# Editing an antibody against a helix-turn-helix protein

The target is a helix-turn-helix domain-containing protein.

Target sequence: MKNLLSIIQDEKASIKLEVSGEDLLEFSNELINRAKSELSKEVAEARKEKYLTKEEVKEICGVCDATLWHWNKKNYLKTIKIGNKVRYRMSDIRRILEVNNVVR

Starting antibody Fv, numbered sequentially along each chain: VH: QVQLVQSGAEVKKPGASVKVSCKASGYTISTSAITWVRQAPGQGLEWMGWIISLVEMLNYAQRLQGRVTMTTDTSTSTAYMELRSLRSDDTAVYYCARIYLIPTEERIKLLLPWGQGTLVTVSS VL: DIQMTQSPSSLSASVGDRVTITCRASQSIYSNLNWYQQKPGKAPKLLISAASRLQSGVPSRFSGSGSGTDFTLTISSLQPDDFATYYCQQYYSTPFTFGQGTKLEIK

Predicted structure:
């Protein structure tokens, strides 16, 4: 009962394995279960998406209008149009608050 | 002017929970990043976590995952930190602090102001 | 998590001495580093932001330098008021970790 996924993830090696049909099935099931778990997380997050106004973003991020314009232009923090109103994704705001990426 | 005032000292037994309050005055708590930092006697500062309630952002230190909950109450301008399943090594002064963002391209983050601290003692 | 390691853990010095405290990050944090001073029974006080920016009201004998992984806090001429513990903190990414502290004692 060998965990092939952990071997592959831990090394960048060329591996030659003699495998049975049962080993291949077990490996496939492990991949499927992993993919299901990751997709379930992504779907749950998408359904929870909320939006912020420009004024809310300015207050939370401590920036002015000019900075937000530059961030949109550089694809660092993109605006979203909902109807005729401009909004920001809450998930995008969380991302830029967690890490001080350099904006060029 | 801008202040964070914390609840008073508490004495707890192992296995209990504690909930420390941090009342803000002079700014909107829901859009502020509130950080909790603790300091065991004679030891250094330990970052516990961060909350910005408007964006539902919660980050806890990995050591405390599962035992800590941070919340805010906008109507009372109060942040809360609850630590469960207390152990003797949770004895510390617990600080709340605001992450103040300087509006520059560098996005400087400062802990300012700090609350006065809340001593939590866990003993048998 | 980004680990912050301060050196030394403690030191003794005389009034008038030049004191240097170092802080090392486990990965590059660019210049996203703050220095705090803490006196017994008090909350920490911010001294330096962005590795080298001196905060308003902080005496000019304090200075900071460094970028990437290696940072230094210097007190050019130690004063009695400088007896305290000093902490670095990174704000590059969460969790915004602190160094373990450097206790500065007067000989």
């Amino acid at each position: 009962m060998k965990n092939l996924l952990s071997i592959i993830q831990d090394e960048k090696a060329s591996i030659k394995l003699e495998v049975s049909g049962e080993d291949l099935l077990e490996f496939s099931n492990e991949l499927i279960n992993r993919a299901k778990s990751e997709l379930s997380k992504e779907v749950a997050e998408a359904r929870k998406e909320k939006y912020l106004t420009k004024e809310e973003v300015k207050e939370i991020c401590g920036v002015c209008d000019a900075t937000l314009w530059h961030w949109n232009k550089k694809n660092y923090l993109k605006t979203i149009k909902i109807g005729n109103k401009v909004r920001y994704r809450m998930s995008d705001i969380r991302r830029i608050l967690e890490v001080n990426n350099v904006v060029r | 002017q801008v202040q964070l005032v914390q609840s008073g000292a508490e004495v707890k037994k192992p296995g209990a929970s504690v909930k420390v309050s941090c009342k803000a005055s002079g700014y909107t708590i829901s859009t502020s990043a509130i950080t909790w930092v603790r300091q065991a006697p004679g030891q250094g500062l330990e970052w516990m976590g961060w909350i910005i309630s408007l964006v539902e952002m919660l980050n806890y230190a990995q050591r405390l995952q599962g035992r800590v909950t941070m919340t805010t109450d906008t109507s009372t301008s109060t942040a809360y930190m609850e630590l469960r399943s207390l152990r003797s090594d949770d004895t510390a002064v617990y600080y709340c602090a605001r992450i103040y963002l300087i509006p520059t391209e560098e996005r400087i983050k400062l802990l300012l102001p700090w609350g006065q601290g809340t001593l939590v003692t866990v003993s048998s | 998590d980004i680990q912050m390691t301060q050196s030394p853990s403690s030191l003794s010095a005389s009034v008038g001495d030049r004191v240097t405290i170092t802080c090392r990050a486990s990965q590059s944090i660019y210049s996203n580093l703050n220095w705090y001073q803490q006196k017994p029974g008090k909350a920490p006080k911010l001294l330096i932001s962005a590795a080298s920016r001196l905060q308003s009201g902080v005496p000019s004998r304090f200075s900071g330098s460094g970028s990437g992984t290696d940072f230094t806090l210097t007190i050019s001429s130690l004063q009695p008021d400088d007896f305290a513990t000093y902490y670095c903190q990174q704000y590059y990414s969460t969790p915004f970790t602190f160094g373990q502290g450097t206790k500065l004692e007067i000989k």

The structures and effects described here are predictions from a structural model, plausible but untested by experiment.

## Trial 1: Light-chain 93

Glycine goes in place of light-chain Ser93, a CDR-L3 residue resting against the target's Val99. Predicted binding is essentially unchanged, so the starting antibody remains the working design. Glycine only grazes the target's Glu98, while heavy-chain Ile52 and Val55 gain contact with its Ile60. The serine side chain seems dispensable.

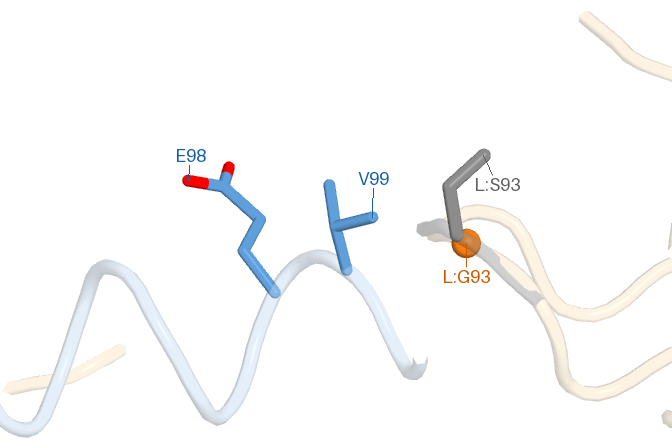
Glycine (orange) in place of light-chain Ser93 (gray), with the target's Glu98 and Val99 (blue). Only one of the repeated predictions is pictured each time, with dashes for its possible hydrogen bonds; a bond that most other predictions lack is treated as absent in the text.

## Trial 2: Heavy-chain 55 and light-chain 96

This trial puts aspartate in place of heavy-chain Val55 and methionine in place of light-chain Phe96. The valine, in CDR-H2, packs against the target's Leu52 and Met90 and hydrogen-bonds through its backbone to Arg94. The phenylalanine skims the target's Leu97 and Glu98.

The pair is predicted to diminish binding and is dropped. No reliable binding arrangement emerges. Burying a charge among nonpolar side chains is probably costly, though either edit could be responsible.

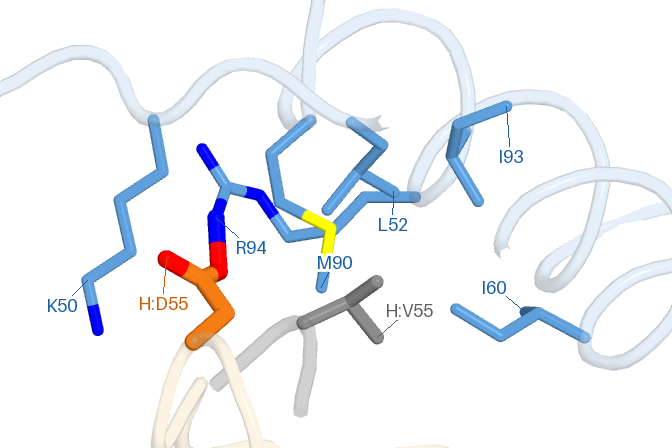
Aspartate in place of heavy-chain Val55, with the target's Leu52, Ile60, Met90 and Arg94.

## Trial 3: Heavy-chain 31 and 56

The heavy chain takes valine in place of Thr31 and threonine in place of Glu56. Thr31, in CDR-H1, hydrogen-bonds to the target's Glu59. Glu56 touches the target's Met90 and forms salt bridges with its Lys50 and Arg94.

These edits are predicted to diminish binding, and neither is kept. The complex becomes too uncertain to read. Valine lacks a hydroxyl and threonine lacks a charge, so lost polar pairings at either site may be the cause.

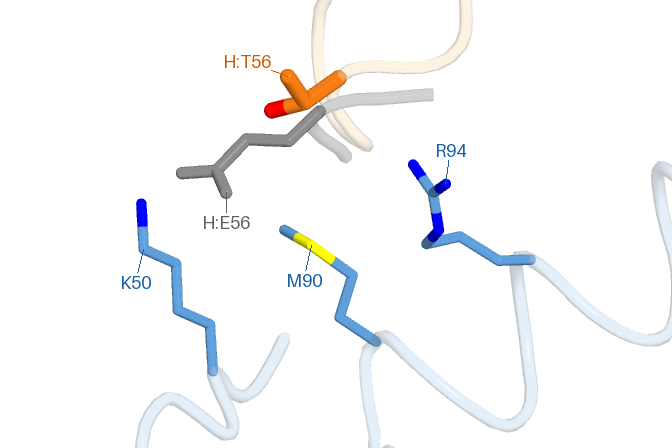
Threonine in place of heavy-chain Glu56, with the target's Lys50, Met90 and Arg94.

## Trial 4: Heavy-chain 101 and light-chain 96

Arginine in place of heavy-chain Leu101 accompanies tryptophan in place of light-chain Phe96. The leucine, in CDR-H3, lies against the target's Cys61, and the phenylalanine brushes its Leu97 and Glu98.

The working design stays, because the combination is predicted to diminish binding. The antibody finds no clear placement. A charge at a nonpolar contact or crowding by the larger ring could explain this.

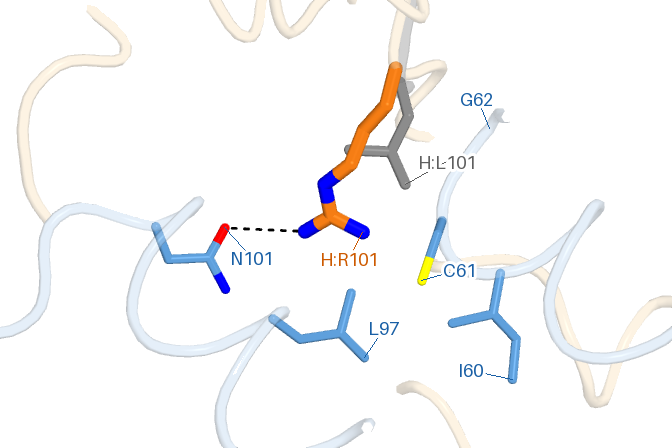
Arginine in place of heavy-chain Leu101, with the target's Ile60, Cys61, Gly62 and Leu97.

## Trial 5: Heavy-chain 59

The edit is tyrosine in place of heavy-chain Asn59, which just reaches the target's Glu98 from CDR-H2. It makes little difference to predicted binding and is set aside. Tyrosine finds no lasting partner, suggesting that extra bulk here has nothing to pack against.

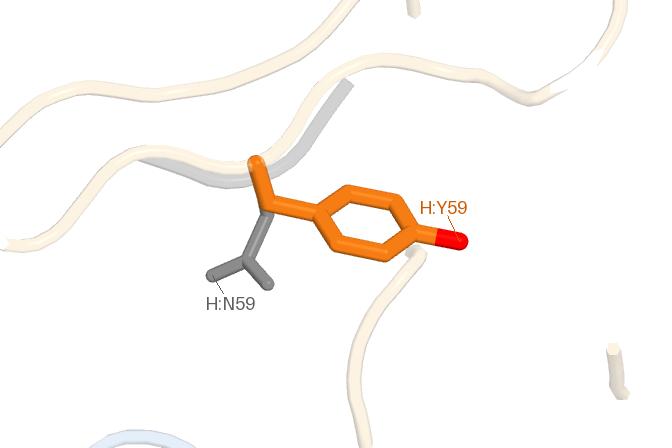
Tyrosine in place of heavy-chain Asn59, with the earlier binder overlaid and no target residue close enough to draw.

## Trial 6: Heavy-chain 52 and light-chain 92

Here arginine goes in place of heavy-chain Ile52, and glycine in place of light-chain Tyr92. The isoleucine, in CDR-H2, grazes the target's Leu97. The tyrosine packs against the target's Val99 and Asn100, sharing a backbone hydrogen bond with the latter.

Together they are predicted to diminish binding and are discarded. The model cannot place the antibody with confidence. Arginine may suit its nonpolar surroundings poorly, and glycine gives up the ring's packing.

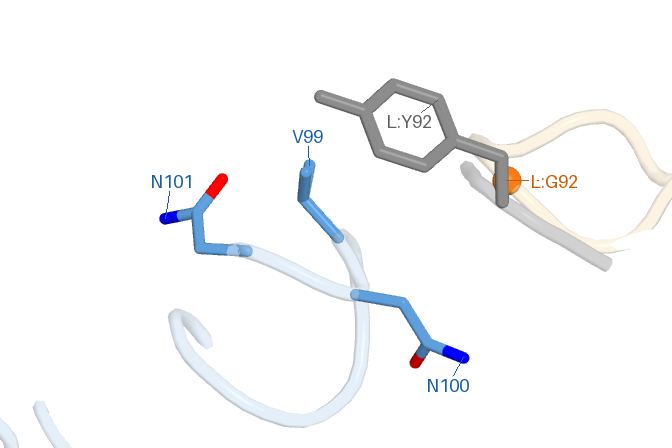
Glycine in place of light-chain Tyr92, overlaid on the earlier complex, with the target's Val99, Asn100 and Asn101.

## Trial 7: Heavy-chain 52 and light-chain 30

Arginine in place of heavy-chain Ile52 now comes with arginine in place of light-chain Tyr30, in CDR-L1. The old residues lightly touch the target's Leu97 and Val102, respectively.

This pair is also predicted to diminish binding and is left behind. Again there is no dependable arrangement. Heavy-chain Arg52 is the shared suspect, although it is never tested alone.

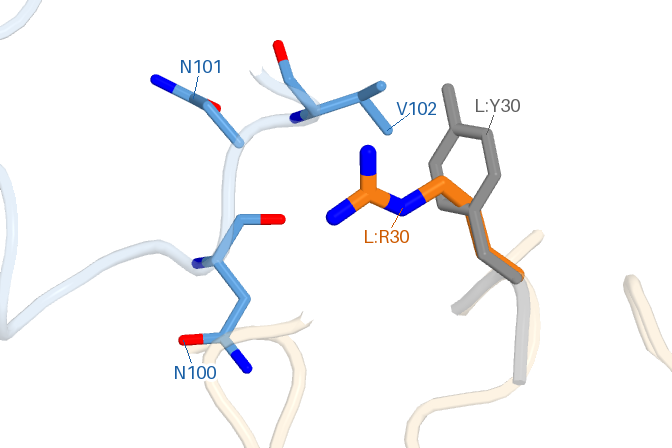
Arginine in place of light-chain Tyr30, overlaid on the earlier complex, with the target's Asn100, Asn101 and Val102.

## Trial 8: Heavy-chain 103

CDR-H3 receives isoleucine in place of heavy-chain Pro103, which sits against the target's Gly62. Predicted binding holds level, and proline stays.

The antibody shifts, with isoleucine packing against the target's Cys61, Trp71 and Ile96. Unlike proline, it has a backbone NH, and its backbone hydrogen-bonds to that of Cys61. Lost contacts from heavy-chain Trp50, Leu54 and Glu56 may offset these gains.

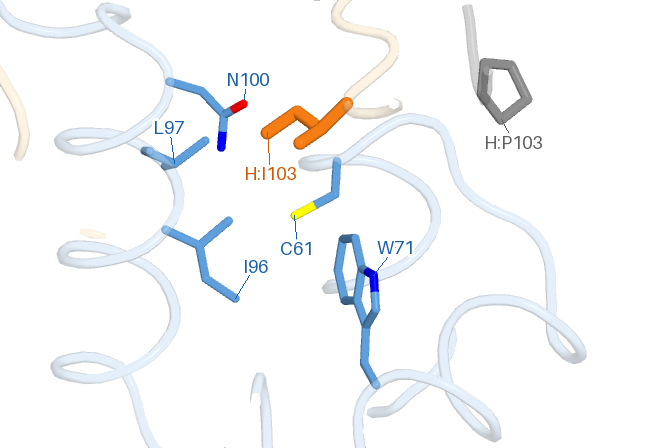
Isoleucine in place of heavy-chain Pro103, with the earlier binder overlaid and the target's Cys61, Trp71 and Ile96.

## Trial 9: Heavy-chain 32

This trial puts leucine in place of heavy-chain Ser32, a CDR-H1 residue with no consistent target contact. The edit is predicted to boost binding and enters the working design.

Leucine itself only brushes the target's Glu59, but the antibody moves. Heavy-chain Arg98 gains a salt bridge and a hydrogen bond with Glu59, while heavy-chain Thr31 loses its hydrogen bond there. The benefit is probably indirect, with the larger side chain reseating the loops.

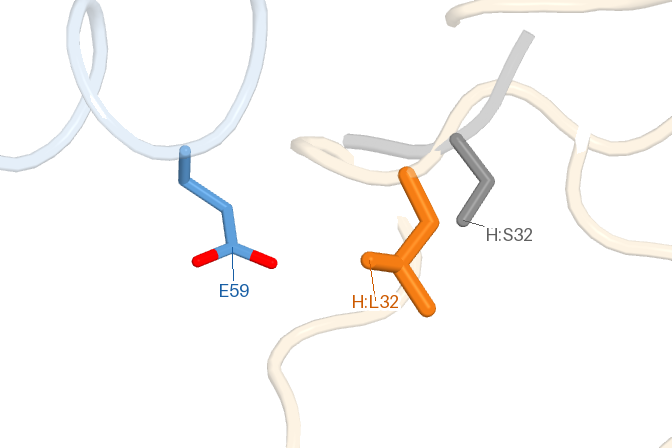
Leucine in place of heavy-chain Ser32, with the target's Glu59.

## Trial 10: Heavy-chain 32

Next comes alanine in place of heavy-chain Leu32, at the edge of the target's Glu59. Alanine is predicted to diminish binding, so leucine is retained.

The antibody shifts again, and alanine makes no stable contact. Heavy-chain Arg98 loses its salt bridge, and heavy-chain Pro103 loses contacts with the target's Trp71 and Tyr76. Since serine and alanine both trail leucine, size seems to matter here.

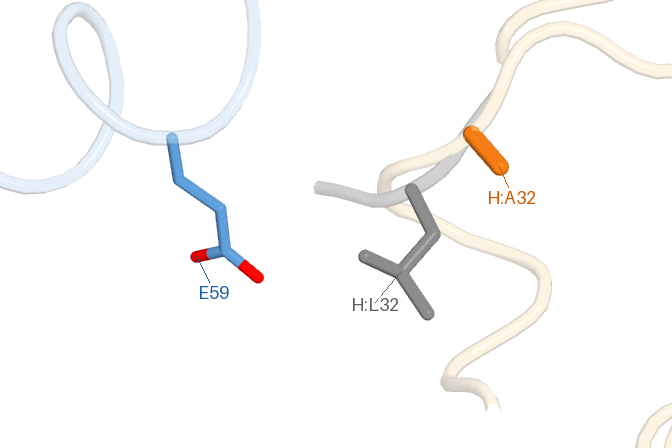
Alanine in place of heavy-chain Leu32, with the target's Glu59.

## Trial 11: Heavy-chain 104

Glycine goes in place of heavy-chain Thr104, which skims the target's Val63 and Trp71 from CDR-H3. With no appreciable change in predicted binding, threonine stays. The glycine backbone hydrogen-bonds to the target's Tyr76, but heavy-chain Pro103 and Arg107 lose their bonds to it, apparently an even trade.

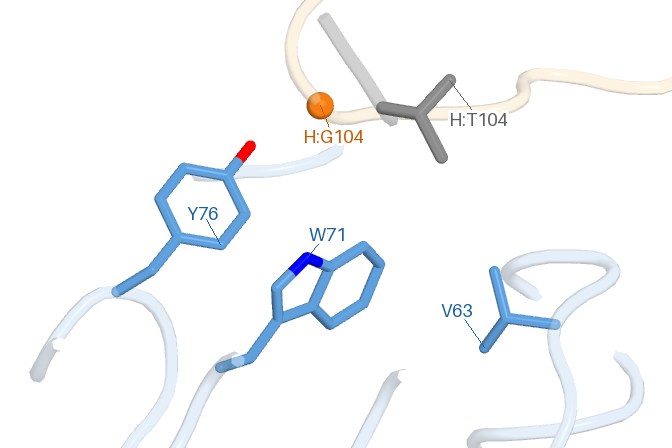
Glycine in place of heavy-chain Thr104, with the target's Val63, Trp71 and Tyr76.

## Trial 12: Heavy-chain 27 and 103

The heavy chain takes arginine in place of Tyr27 and leucine in place of Pro103. The tyrosine, in CDR-H1, leans on the target's Glu59. In the working design, the proline contacts the target's Cys61, Trp71, Tyr76, Ile96 and Leu97.

The pair is predicted to boost binding, and both edits are carried forward. Arginine forms a salt bridge with Glu59. Leucine keeps the packing against Cys61 and Leu97 and adds a backbone hydrogen bond to Cys61. Either could contribute, though isoleucine made that same bond without a net predicted gain.

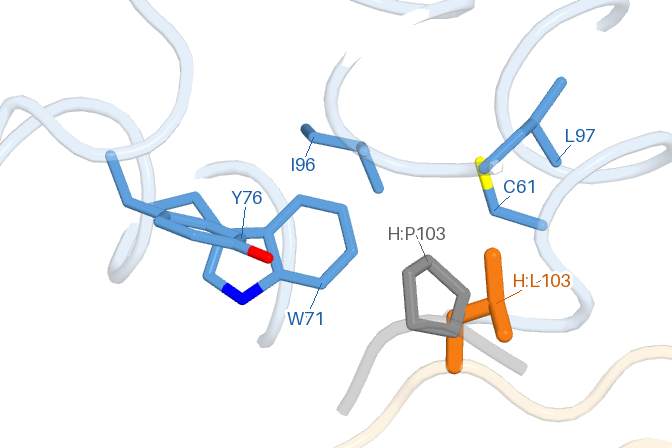
Leucine in place of heavy-chain Pro103, with the target's Cys61, Trp71, Tyr76, Ile96 and Leu97.

## Trial 13: Heavy-chain 99 and light-chain 92

Leucine goes in place of both heavy-chain Ile99 and light-chain Tyr92. The isoleucine, in CDR-H3, has no regular target contact, while the tyrosine rests on the target's Asn100.

Both join the working design, as together they are predicted to boost binding. Heavy-chain Leu99 grazes the target's Val102, and light-chain Leu92 its Asn101. Such light contacts explain little. The gain may lie elsewhere: heavy-chain Trp50 now hydrogen-bonds to the Val102 backbone, and heavy-chain Thr31 packs against the target's Glu56 and Glu59.

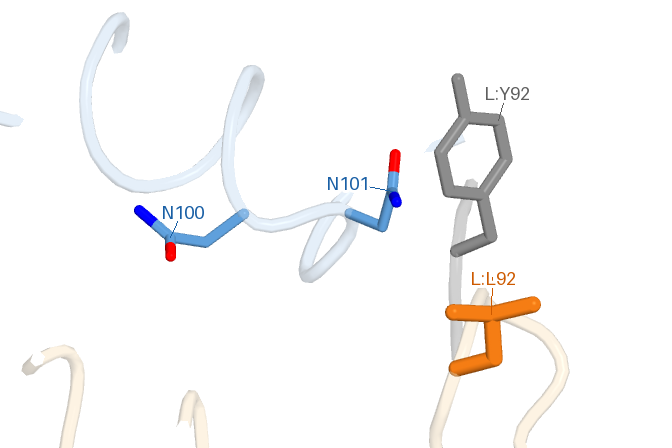
Leucine in place of light-chain Tyr92, with the target's Asn100 and Asn101.

## Trial 14: Heavy-chain 52

The edit is leucine in place of heavy-chain Ile52, which has only marginal contact with the target's Leu97. It is predicted to boost binding and is adopted.

Leucine packs against the target's Ile60. Heavy-chain Arg98 regains a salt bridge with the target's Glu59, and light-chain Thr94 hydrogen-bonds to the backbone of its Arg104. Branching one carbon farther out probably fits this nonpolar spot better at the same size.

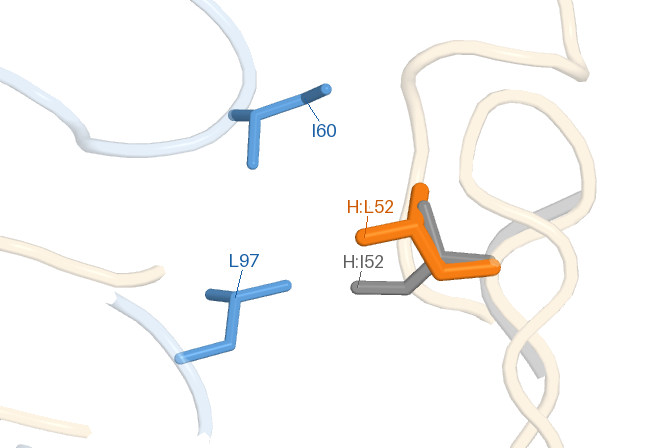
Leucine in place of heavy-chain Ile52, with the target's Ile60 and Leu97.

## Trial 15: Heavy-chain 27 and 107

This trial combines tyrosine in place of heavy-chain Arg27 with glutamine in place of heavy-chain Arg107. Arg27 forms a salt bridge with the target's Glu59, and Arg107, in CDR-H3, packs against and hydrogen-bonds to its Asn100.

Predicted binding stays about the same, and so the working design keeps both arginines. Tyrosine packs against Glu59, and glutamine preserves both interactions with Asn100. Neither charge appears essential, though opposing effects could cancel.

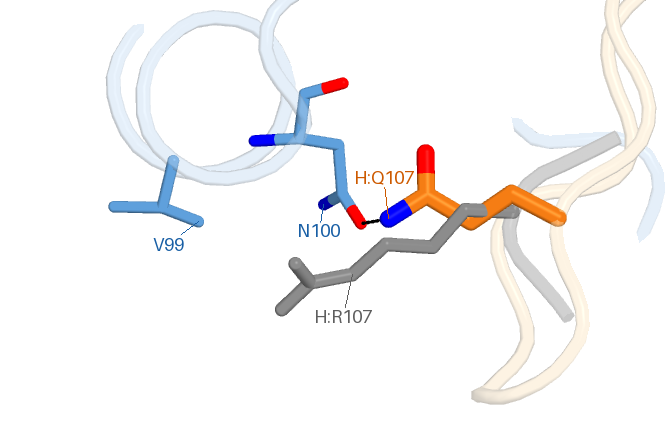
Glutamine in place of heavy-chain Arg107, with the target's Val99 and Asn100.

## What this target wants from a binder

The best design comes from trial 14. It carries heavy-chain Arg27, Leu32, Leu52, Leu99 and Leu103, plus light-chain Leu92. Together these are predicted to boost binding greatly over the start, with a confidently modelled interface.

Final sequences: VH: QVQLVQSGAEVKKPGASVKVSCKASGRTISTLAITWVRQAPGQGLEWMGWILSLVEMLNYAQRLQGRVTMTTDTSTSTAYMELRSLRSDDTAVYYCARLYLILTEERIKLLLPWGQGTLVTVSS VL: DIQMTQSPSSLSASVGDRVTITCRASQSIYSNLNWYQQKPGKAPKLLISAASRLQSGVPSRFSGSGSGTDFTLTISSLQPDDFATYYCQQYLSTPFTFGQGTKLEIK

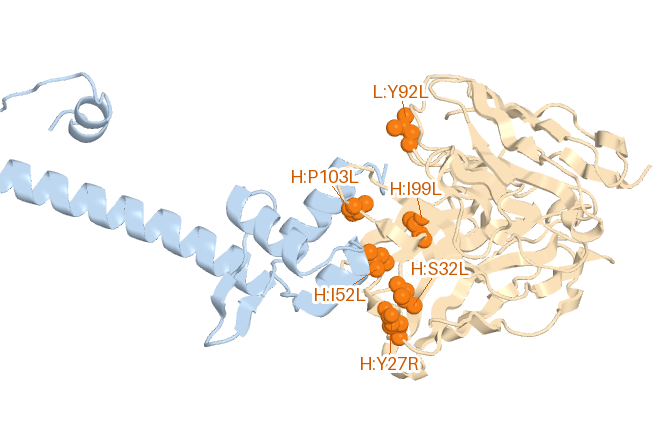
The final complex, with the target pale blue, the antibody pale orange and the changed side chains as orange spheres.

The predictions favor nonpolar side chains against the target's helices. Heavy-chain Leu52 meets Ile60, heavy-chain Val55 covers Met90 and Ile93, heavy-chain Met57 lies on Arg94 and Leu97, and heavy-chain Leu103 meets Cys61. Heavy-chain position 32 favors leucine's bulk, despite little direct contact.

Polar pairings surround this packing. The target's Glu59 takes salt bridges from heavy-chain Arg27 and Arg98, although tyrosine appears tolerable at 27. Its Asn100 takes a hydrogen bond from arginine or glutamine at heavy-chain 107. The backbones of heavy-chain Leu101 and Leu103 pair with the target's Gly62 and Cys61, while heavy-chain Trp50 and Lys109 and light-chain Thr94 and Phe96 hold its C-terminal tail.

The predictions argue against a small residue at heavy-chain 32. More tentatively, since these edits come only in pairs, they disfavor charges at heavy-chain 52, 55 and 101, replacing light-chain Phe96, and removing the heavy-chain Thr31 hydroxyl together with the heavy-chain Glu56 charge.